Reading a binding site through fifteen variants

A cysteine in the middle of a short acidic stretch is the landmark of this site, with carboxylates on either side and a largely hydrophobic helix nearby. It belongs to the target, a bacterial Antitoxin SocA-like Panacea domain-containing protein, and the binder is a 67-residue minibinder. Every structure and every binding effect described here is computed, not measured in a laboratory.

Target sequence: MIEFRFDIKSTTQAAAMFLKLNGQDRPMKYLGLVKLLYMADREALRRMDQPITGDKYCSMDFGPVLSEVYDLIKGNRLVPEEDRAFWAEHISDRQDHEITLLKDPGNSDLCDEFENIISEVYSKYGNMDRFDLADLTHWFPEWQYPNGSSIPIPAEKILEALGKDAQEIAEIESEVAAERYLDQILNV
Starting binder sequence: HKEYDQMQRLRFFELAKAFIKKNLIPENQEEFFEWLEAILNDSKTLKEFYAELDKLVTAVQEAKKKQ

Co-folded model of the target and the binder:
Amino acid sequence: MIEFRFDIKSTTQAAAMFLKLNGQDRPMKYLGLVKLLYMADREALRRMDQPITGDKYCSMDFGPVLSEVYDLIKGNRLVPEEDRAFWAEHISDRQDHEITLLKDPGNSDLCDEFENIISEVYSKYGNMDRFDLADLTHWFPEWQYPNGSSIPIPAEKILEALGKDAQEIAEIESEVAAERYLDQILNV
Amino acid sequence: HKEYDQMQRLRFFELAKAFIKKNLIPENQEEFFEWLEAILNDSKTLKEFYAELDKLVTAVQEAKKKQ
Repeated sequence: MIEFRFDIKSTTQAAAMFLKLNGQDRPMKYLGLVKLLYMADREALRRMDQPITGDKYCSMDFGPVLSEVYDLIKGNRLVPEEDRAFWAEHISDRQDHEITLLKDPGNSDLCDEFENIISEVYSKYGNMDRFDLADLTHWFPEWQYPNGSSIPIPAEKILEALGKDAQEIAEIESEVAAERYLDQILNV
Repeated sequence: HKEYDQMQRLRFFELAKAFIKKNLIPENQEEFFEWLEAILNDSKTLKEFYAELDKLVTAVQEAKKKQ
């Protein structure tokens, strides 16, 4: 099973980049931001076999969501306090379904290819209405209609939908597992 | 991808340096720093880098037991 490491810094920097592309003081609907981040992660998986955020994904009625990002936006305290504090320093609380950039977190945790992906995703989808984005994401093979609940989307299902074969997926799983092991040992 | 791989290598390189400093007395650190630099310079892929780093981590843990 592929389990990426959630990276609050790269996630906040990617969200901030979308907000800056939208206009520094121009609010964005949070559903739109979630869809743009999902499509950016999906493109990073396609091109690089690695996501920008390392989040976990779920099918919801309005399409796939990033679980940790969704919880951060909703103010869910299940997300670790350190991550909540970092997010809240840079990204506003939601008001009327909108969020804004409070403080620029920079880009030091985004490689150039991640930045290119974010820019390309914004160019294609950034001006679309959030409900049209949701309708678009319903076409993704990994999405399952949850009928008011949420259904986990395994990373393997996204990779299969992107055309990766079983050997490619096994190699990604092996590398992610090696990274997780080293992170566990070196940080304890 | 080259830039992604390099960012990952540098992150784990710094974590491994801190791990050596935390776990070994200064007299035992230099040979592990030299080994770590060789891993960074000589590994051709991220997979190879992780495999070699695992060997170094194991050796640090064994050296700690003998201190």

The landmark is the target's Cys111, between Leu110 and Asp112. In the starting model, the binder's first helix lays Glu3, Tyr4 and Met7 against this loop. Further along the same helix, Arg11 forms a salt bridge with the target's Asp183, while Phe12, Leu15 and Phe19 meet the target's closing helix around Leu182, Ile185 and Leu186. The binder's third helix adds Tyr50, Leu53 and Val57 to that second patch. Each variant below is compared with the reference, meaning the best design so far. Try to answer each question before reading on.

Q: True or false: phenylalanine 12 to valine, together with phenylalanine 19 to aspartate, strengthens binding to the target.
A: False; predicted binding gets much weaker, and the starting design stays the reference. In the reference, Phe12 packs against the target's Glu179, Leu182, Asp183 and Leu186, and Phe19 against Ile185 and Leu186. The variant has no reliable modelled placement, so its new contacts cannot be read. A likely reason is the loss of two aromatic rings from a greasy patch, one of them to a charged residue. The pair does not show which loss matters more.

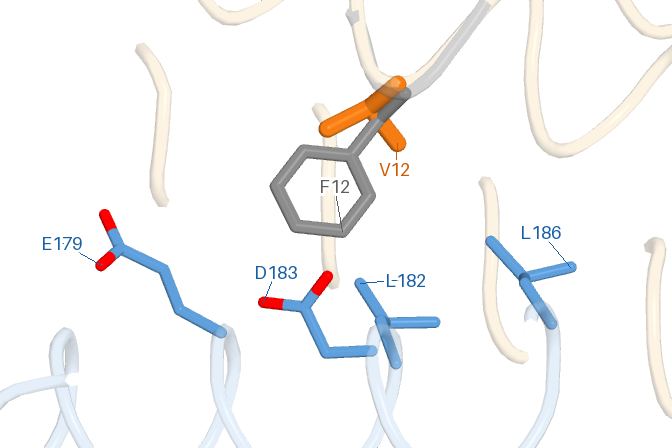
Close-up of the binder's phenylalanine 12 to valine, with the variant laid onto the earlier design's pose: old side chain gray, new one orange, target residues Glu179, Leu182, Asp183 and Leu186 blue. Here and below, any dashes link polar atoms that lie close in one sampled model; a bond that most other predictions lack is treated as absent in the text.

Q: Does alanine 16 to proline, in the middle of the first helix, leave binding intact?
A: No, it is predicted to impair binding severely, and the reference is unchanged. Ala16 makes only slight contact with the target's Leu186, and Pro16 makes no lasting contact at all. So little is lost directly that the cause probably lies in the helix itself: proline fits poorly in the middle of one. The binder's modelled pose does indeed change.

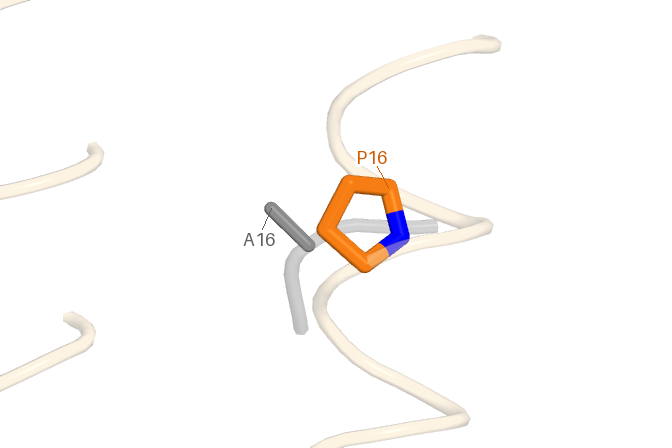
Close-up of the binder's alanine 16 to proline, with the old binder laid onto the new pose; no target residue is close enough to be drawn.

Q: What do methionine 7 to histidine and arginine 11 to histidine, both on the first helix, do to the strength of the complex?
A: They weaken it greatly, according to the prediction, so the reference stands. Met7 packs on the target's Asp109, Leu110 and Cys111; His7 only grazes Ser108. Arg11 has its salt bridge with Asp183, despite lying near the target's like-charged Arg5; His11 has just a light touch on Asp183. Glu3 also loses its hydrogen bond to the backbone of Asp112, while Lys22 gains one to the backbone of Val188. Histidine is shorter than arginine and usually less charged, which may explain part of the loss, but the two substitutions are not separated.

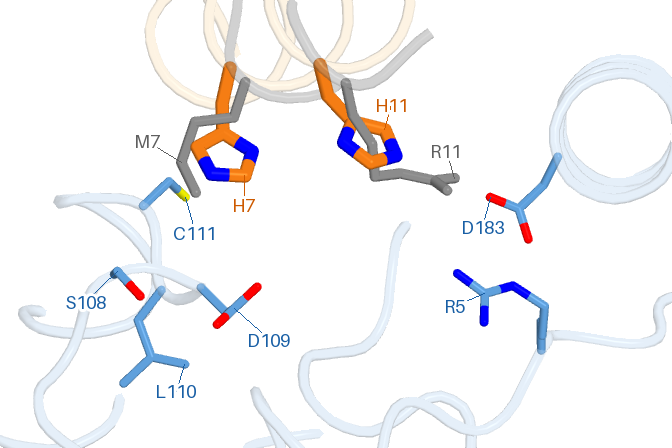
Close-up of the binder's methionine 7 to histidine and arginine 11 to histidine, with target residues Arg5, Ser108, Asp109, Leu110, Cys111 and Asp183.

Q: True or false: phenylalanine 19 to tryptophan strengthens binding to the target.
A: True, predicted binding improves, and Trp19 is carried forward in the new reference. Both side chains pack on the target's Ile185 and Leu186, so the list of neighbors does not account for the gain. Tryptophan's larger aromatic surface may simply cover this hydrophobic pair better.

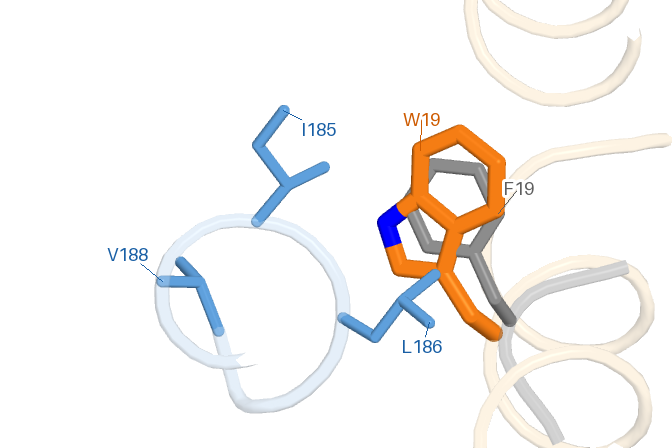
Close-up of the binder's phenylalanine 19 to tryptophan, with target residues Ile185, Leu186 and Val188.

Q: Does leucine 46 to phenylalanine, at the start of the third helix, leave binding intact?
A: No, it is expected to impair binding, and the reference stays as it was. Leu46 has only marginal contact with the target's Glu175. Phe46 packs on Glu179 instead, and the neighboring Tyr50 loses its packing on Glu175. Perhaps a bulky, uncharged ring is a poor match for these acidic side chains.

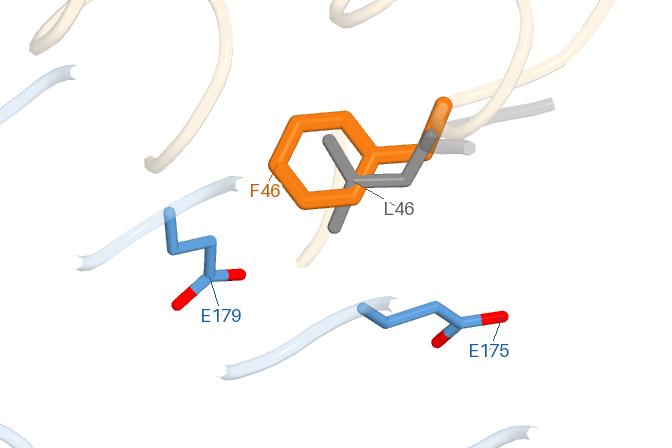
Close-up of the binder's leucine 46 to phenylalanine, with target residues Glu175 and Glu179.

Q: What do glutamate 3 to glutamine, on the first helix, and lysine 47 to tyrosine, on the third, do to the strength of the complex?
A: Nothing notable in the prediction; the reference is kept. Gln3 still packs on the target's Cys111 and Asp112 and keeps the hydrogen bond to the backbone of Asp112, without Glu3's negative charge beside that aspartate. Lys47 hardly meets Glu175, whereas Tyr47 packs on Ser174, Glu175 and Ala178. These contacts look favorable, and they do not explain why no gain follows.

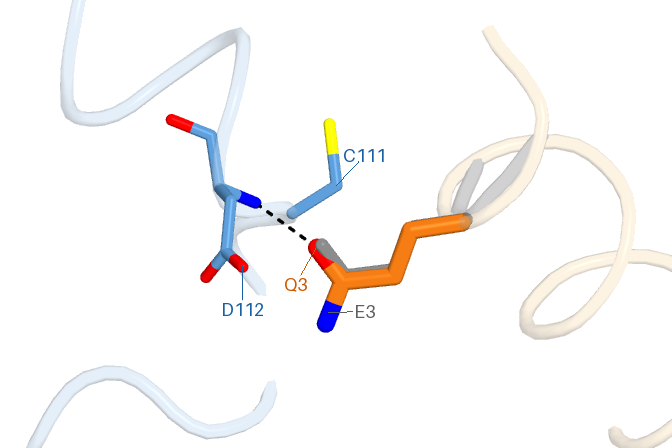
Close-up of the binder's glutamate 3 to glutamine, with target residues Cys111 and Asp112.

Q: True or false: methionine 7 to alanine, with alanine 16 to valine on the same helix, strengthens binding to the target.
A: False; predicted binding gets much weaker, and the reference remains. Met7's packing on the target's Asp109, Leu110 and Cys111 disappears, since Ala7 has no stable contact. Val16 packs on Leu186, just as Ala16 does. Nearby, Phe12 gains contact with Leu186, while Leu15 trades Leu186 for Val188. Alanine is probably too short to fill methionine's place, though the effect of Val16 is not isolated.

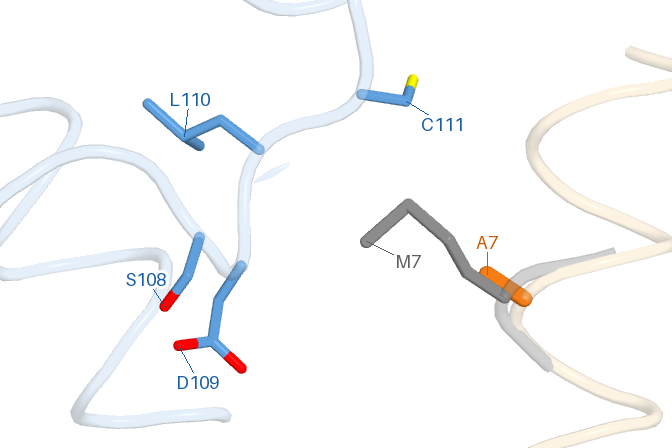
Close-up of the binder's methionine 7 to alanine, with target residues Ser108, Asp109, Leu110 and Cys111.

Q: Do arginine 11 to isoleucine and glutamine 61 to methionine, the latter late in the third helix, leave binding intact?
A: No, they are predicted to impair it badly, and the reference is retained. Arg11 holds the salt bridge with the target's Asp183, and Gln61 lightly touches Ile185. The model gives no trustworthy placement for the variant, so neither new side chain can be assigned contacts. Isoleucine carries no charge to pair with Asp183, which plausibly contributes, but the substitutions come together.

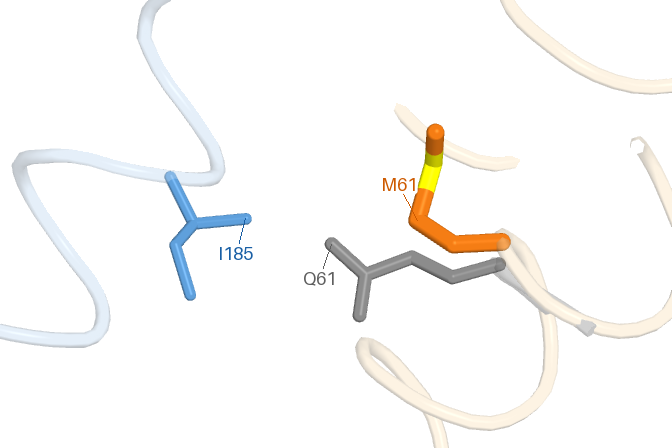
Close-up of the binder's glutamine 61 to methionine, with the variant laid onto the earlier design's pose and target residue Ile185.

Q: What do arginine 11 to histidine and tyrosine 50 to phenylalanine, one on each binding helix, do to the strength of the complex?
A: They weaken it greatly in the model, and the reference is unchanged. His11 has no lasting contact in place of the salt bridge with the target's Asp183. Phe50 still packs on Glu179 and Leu182 but loses Glu175, Ala178 and the hydrogen bond to Glu179. Phenylalanine lacks tyrosine's hydroxyl, a likely reason for that last loss. How the damage divides between the two positions is unknown.

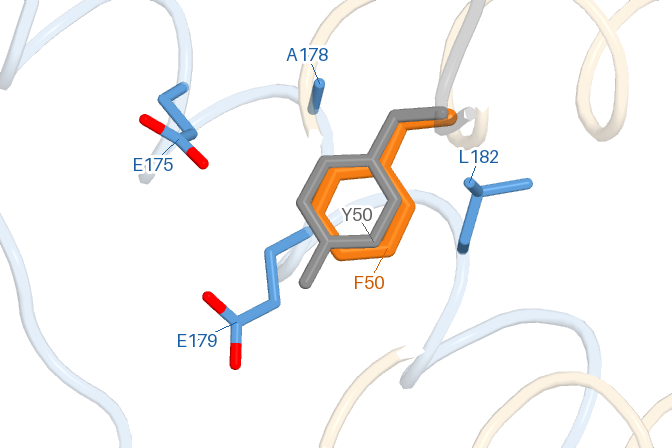
Close-up of the binder's tyrosine 50 to phenylalanine, with target residues Glu175, Ala178, Glu179 and Leu182.

Q: True or false: glutamate 3 to histidine, together with lysine 47 to methionine, strengthens binding to the target.
A: True, predicted binding improves, and His3 and Met47 both join the reference. His3 gives up Glu3's contacts with the target's Cys111 and Asp112 for a hydrogen bond to Glu113. Met47 packs on Ser174 and Glu175, where Lys47 has only a faint contact. Lys2 gains hydrogen bonds to the backbones of Asn107 and Leu110 and a backbone-to-backbone one with Asp112; His1 loses a hydrogen bond to the backbone of Arg47 and its packing on Met48. Removing a negative charge from an acidic area may help, but glutamine 3 does that too without a gain alongside tyrosine 47, so credit stays with the pair.

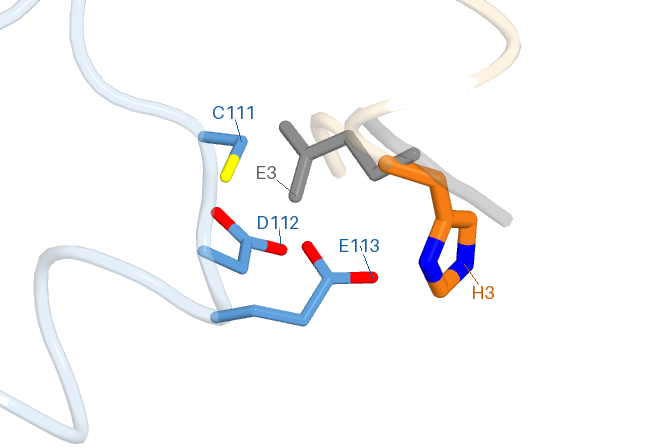
Close-up of the binder's glutamate 3 to histidine, with target residues Cys111, Asp112 and Glu113.

Q: Does tyrosine 4 to tryptophan, facing the cysteine loop, leave binding intact?
A: Yes, essentially untouched in the prediction, and the reference keeps Tyr4. Trp4 packs on the same target residues: Met48, Gln50, Cys111 and Phe114. It loses the hydrogen bond to Gln50 and the one from the binder's backbone to Glu113, while Leu15 gains contact with Asn187. Tryptophan's larger aromatic surface may offset the lost hydrogen bonds.

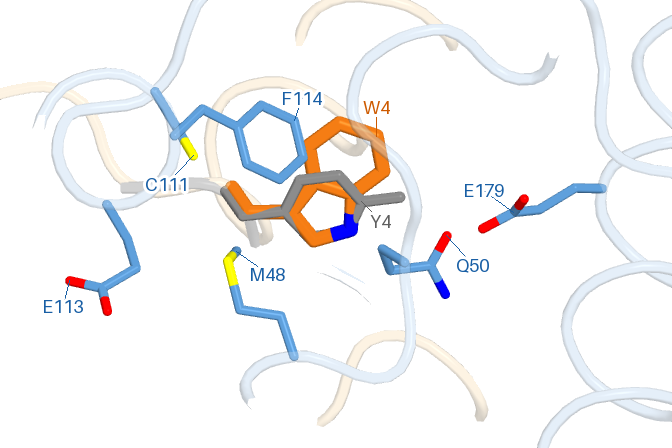
Close-up of the binder's tyrosine 4 to tryptophan, with target residues Met48, Gln50, Cys111, Glu113, Phe114 and Glu179.

Q: What do histidine 1 to asparagine, at the chain's start, and valine 57 to isoleucine, on the third helix, do to the strength of the complex?
A: They strengthen it, by the model's estimate, and both enter the reference. His1 barely reaches the target's Asp112; Asn1 hydrogen-bonds to it and packs on Met48. Val57 packs on Ile185 alone, Ile57 on Ile185 and Leu186. His3 now packs on Cys111 and Asp112 and hydrogen-bonds to the backbone of Asp112, while Lys2 loses its three hydrogen bonds. Isoleucine's extra bulk suits a hydrophobic patch, but the gain cannot be divided between the two substitutions.

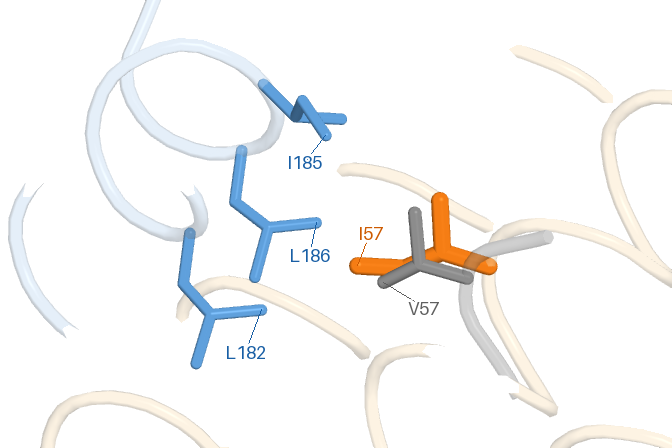
Close-up of the binder's valine 57 to isoleucine, with target residues Leu182, Ile185 and Leu186.

Q: True or false: aspartate 54 to methionine, on the third helix, strengthens binding to the target.
A: False; predicted binding is essentially unchanged, and the reference keeps Asp54. Asp54 packs on the target's Tyr181 and hydrogen-bonds to it. Met54 gives up the hydrogen bond but packs on Ala178, Tyr181 and Leu182. Added hydrophobic contact probably compensates for the lost polar one.

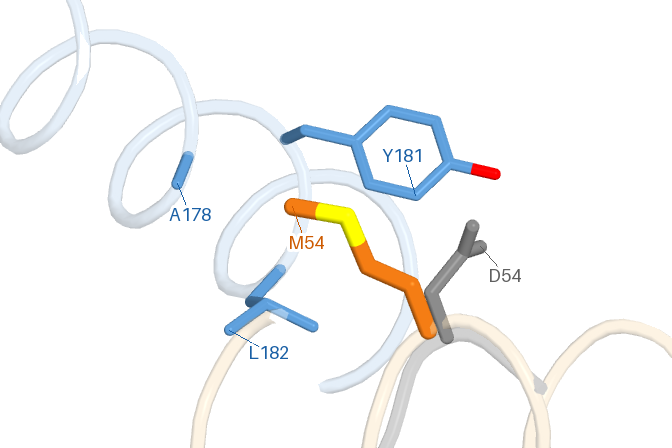
Close-up of the binder's aspartate 54 to methionine, with target residues Ala178, Tyr181 and Leu182.

Q: Does leucine 53 to glycine, also on the third helix, leave binding intact?
A: No, it is predicted to impair binding, and the reference stands. Leu53 packs on the target's Leu182; Gly53 has no side chain to do so, the likeliest reason for the loss. Elsewhere, Gln8 loses its hydrogen bond to Glu179, and Phe12 leaves Glu179 and Asp183 for Leu186. New packing of Arg11 on Arg5 and of Met47 on Ser174 does not make up for this.

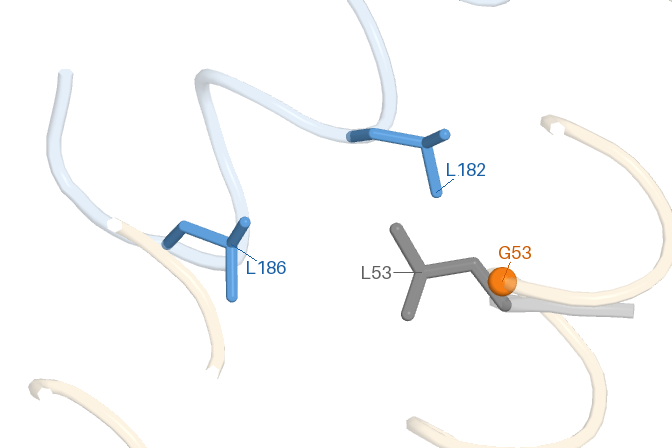
Close-up of the binder's leucine 53 to glycine, with target residues Leu182 and Leu186.

Q: What do arginine 11 to aspartate and leucine 46 to phenylalanine do to the strength of the complex?
A: They weaken it, the model suggests, and the reference is not replaced. Asp11 loses the salt bridge with the target's Asp183, as expected when like charges face each other. Phe46 packs broadly, on Glu175, Ala178, Glu179 and Leu182, yet Tyr50 loses its packing on and hydrogen bond to Glu179, gaining only Tyr181. Asn1 also loses its hydrogen bond to Asp112. The two effects cannot be separated.

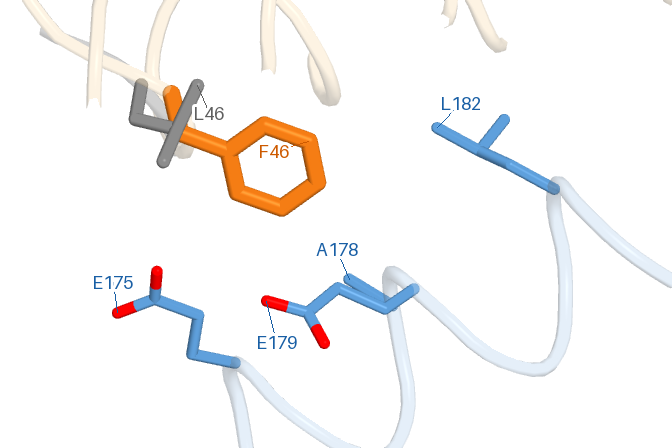
Close-up of the binder's leucine 46 to phenylalanine, with target residues Glu175, Ala178, Glu179 and Leu182.

The overall best is therefore the variant that brought in Asn1 and Ile57, on top of His3, Trp19 and Met47. It is predicted to bind far better than the starting design.

Final binder sequence: NKHYDQMQRLRFFELAKAWIKKNLIPENQEEFFEWLEAILNDSKTLMEFYAELDKLITAVQEAKKKQ

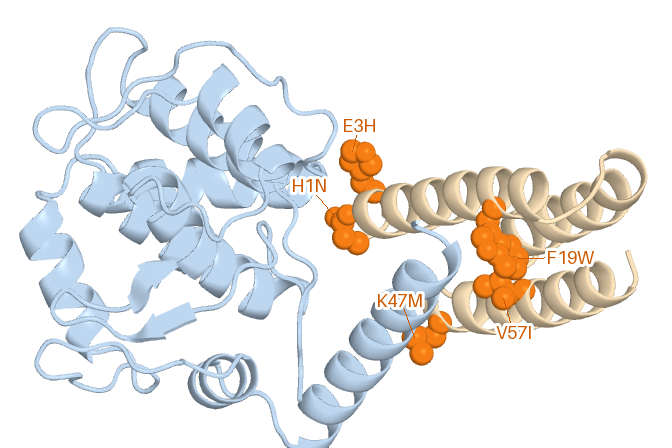
The whole final complex, target pale blue and binder pale orange, with the side chains that differ from the start shown as orange spheres.

What does this target want from a binder? Around Leu182, Ile185 and Leu186, the predictions favor hydrophobic side chains of good size: tryptophan at 19 and leucine at 53 have the clearest support, each tested alone. Isoleucine at 57 fits the same picture, and so does phenylalanine at 12, but both were changed only in company. Near Asp183, they favor arginine at 11: histidine, isoleucine and aspartate all accompany losses, though always beside a second substitution. At the cysteine loop, a long methionine at 7 looks valuable, with the same caution, while position 4 accepts either tyrosine or tryptophan. Asparagine at 1 and histidine at 3 suit the acidic edge, but their separate contributions are unknown. Tyrosine at 50 can both pack and hydrogen-bond, and position 54 tolerates aspartate or methionine. What to avoid is clearest for proline at 16, within the helix, and for phenylalanine at 46, where extra contact brings no predicted benefit. More contact is not automatically better; it has to suit its neighbors.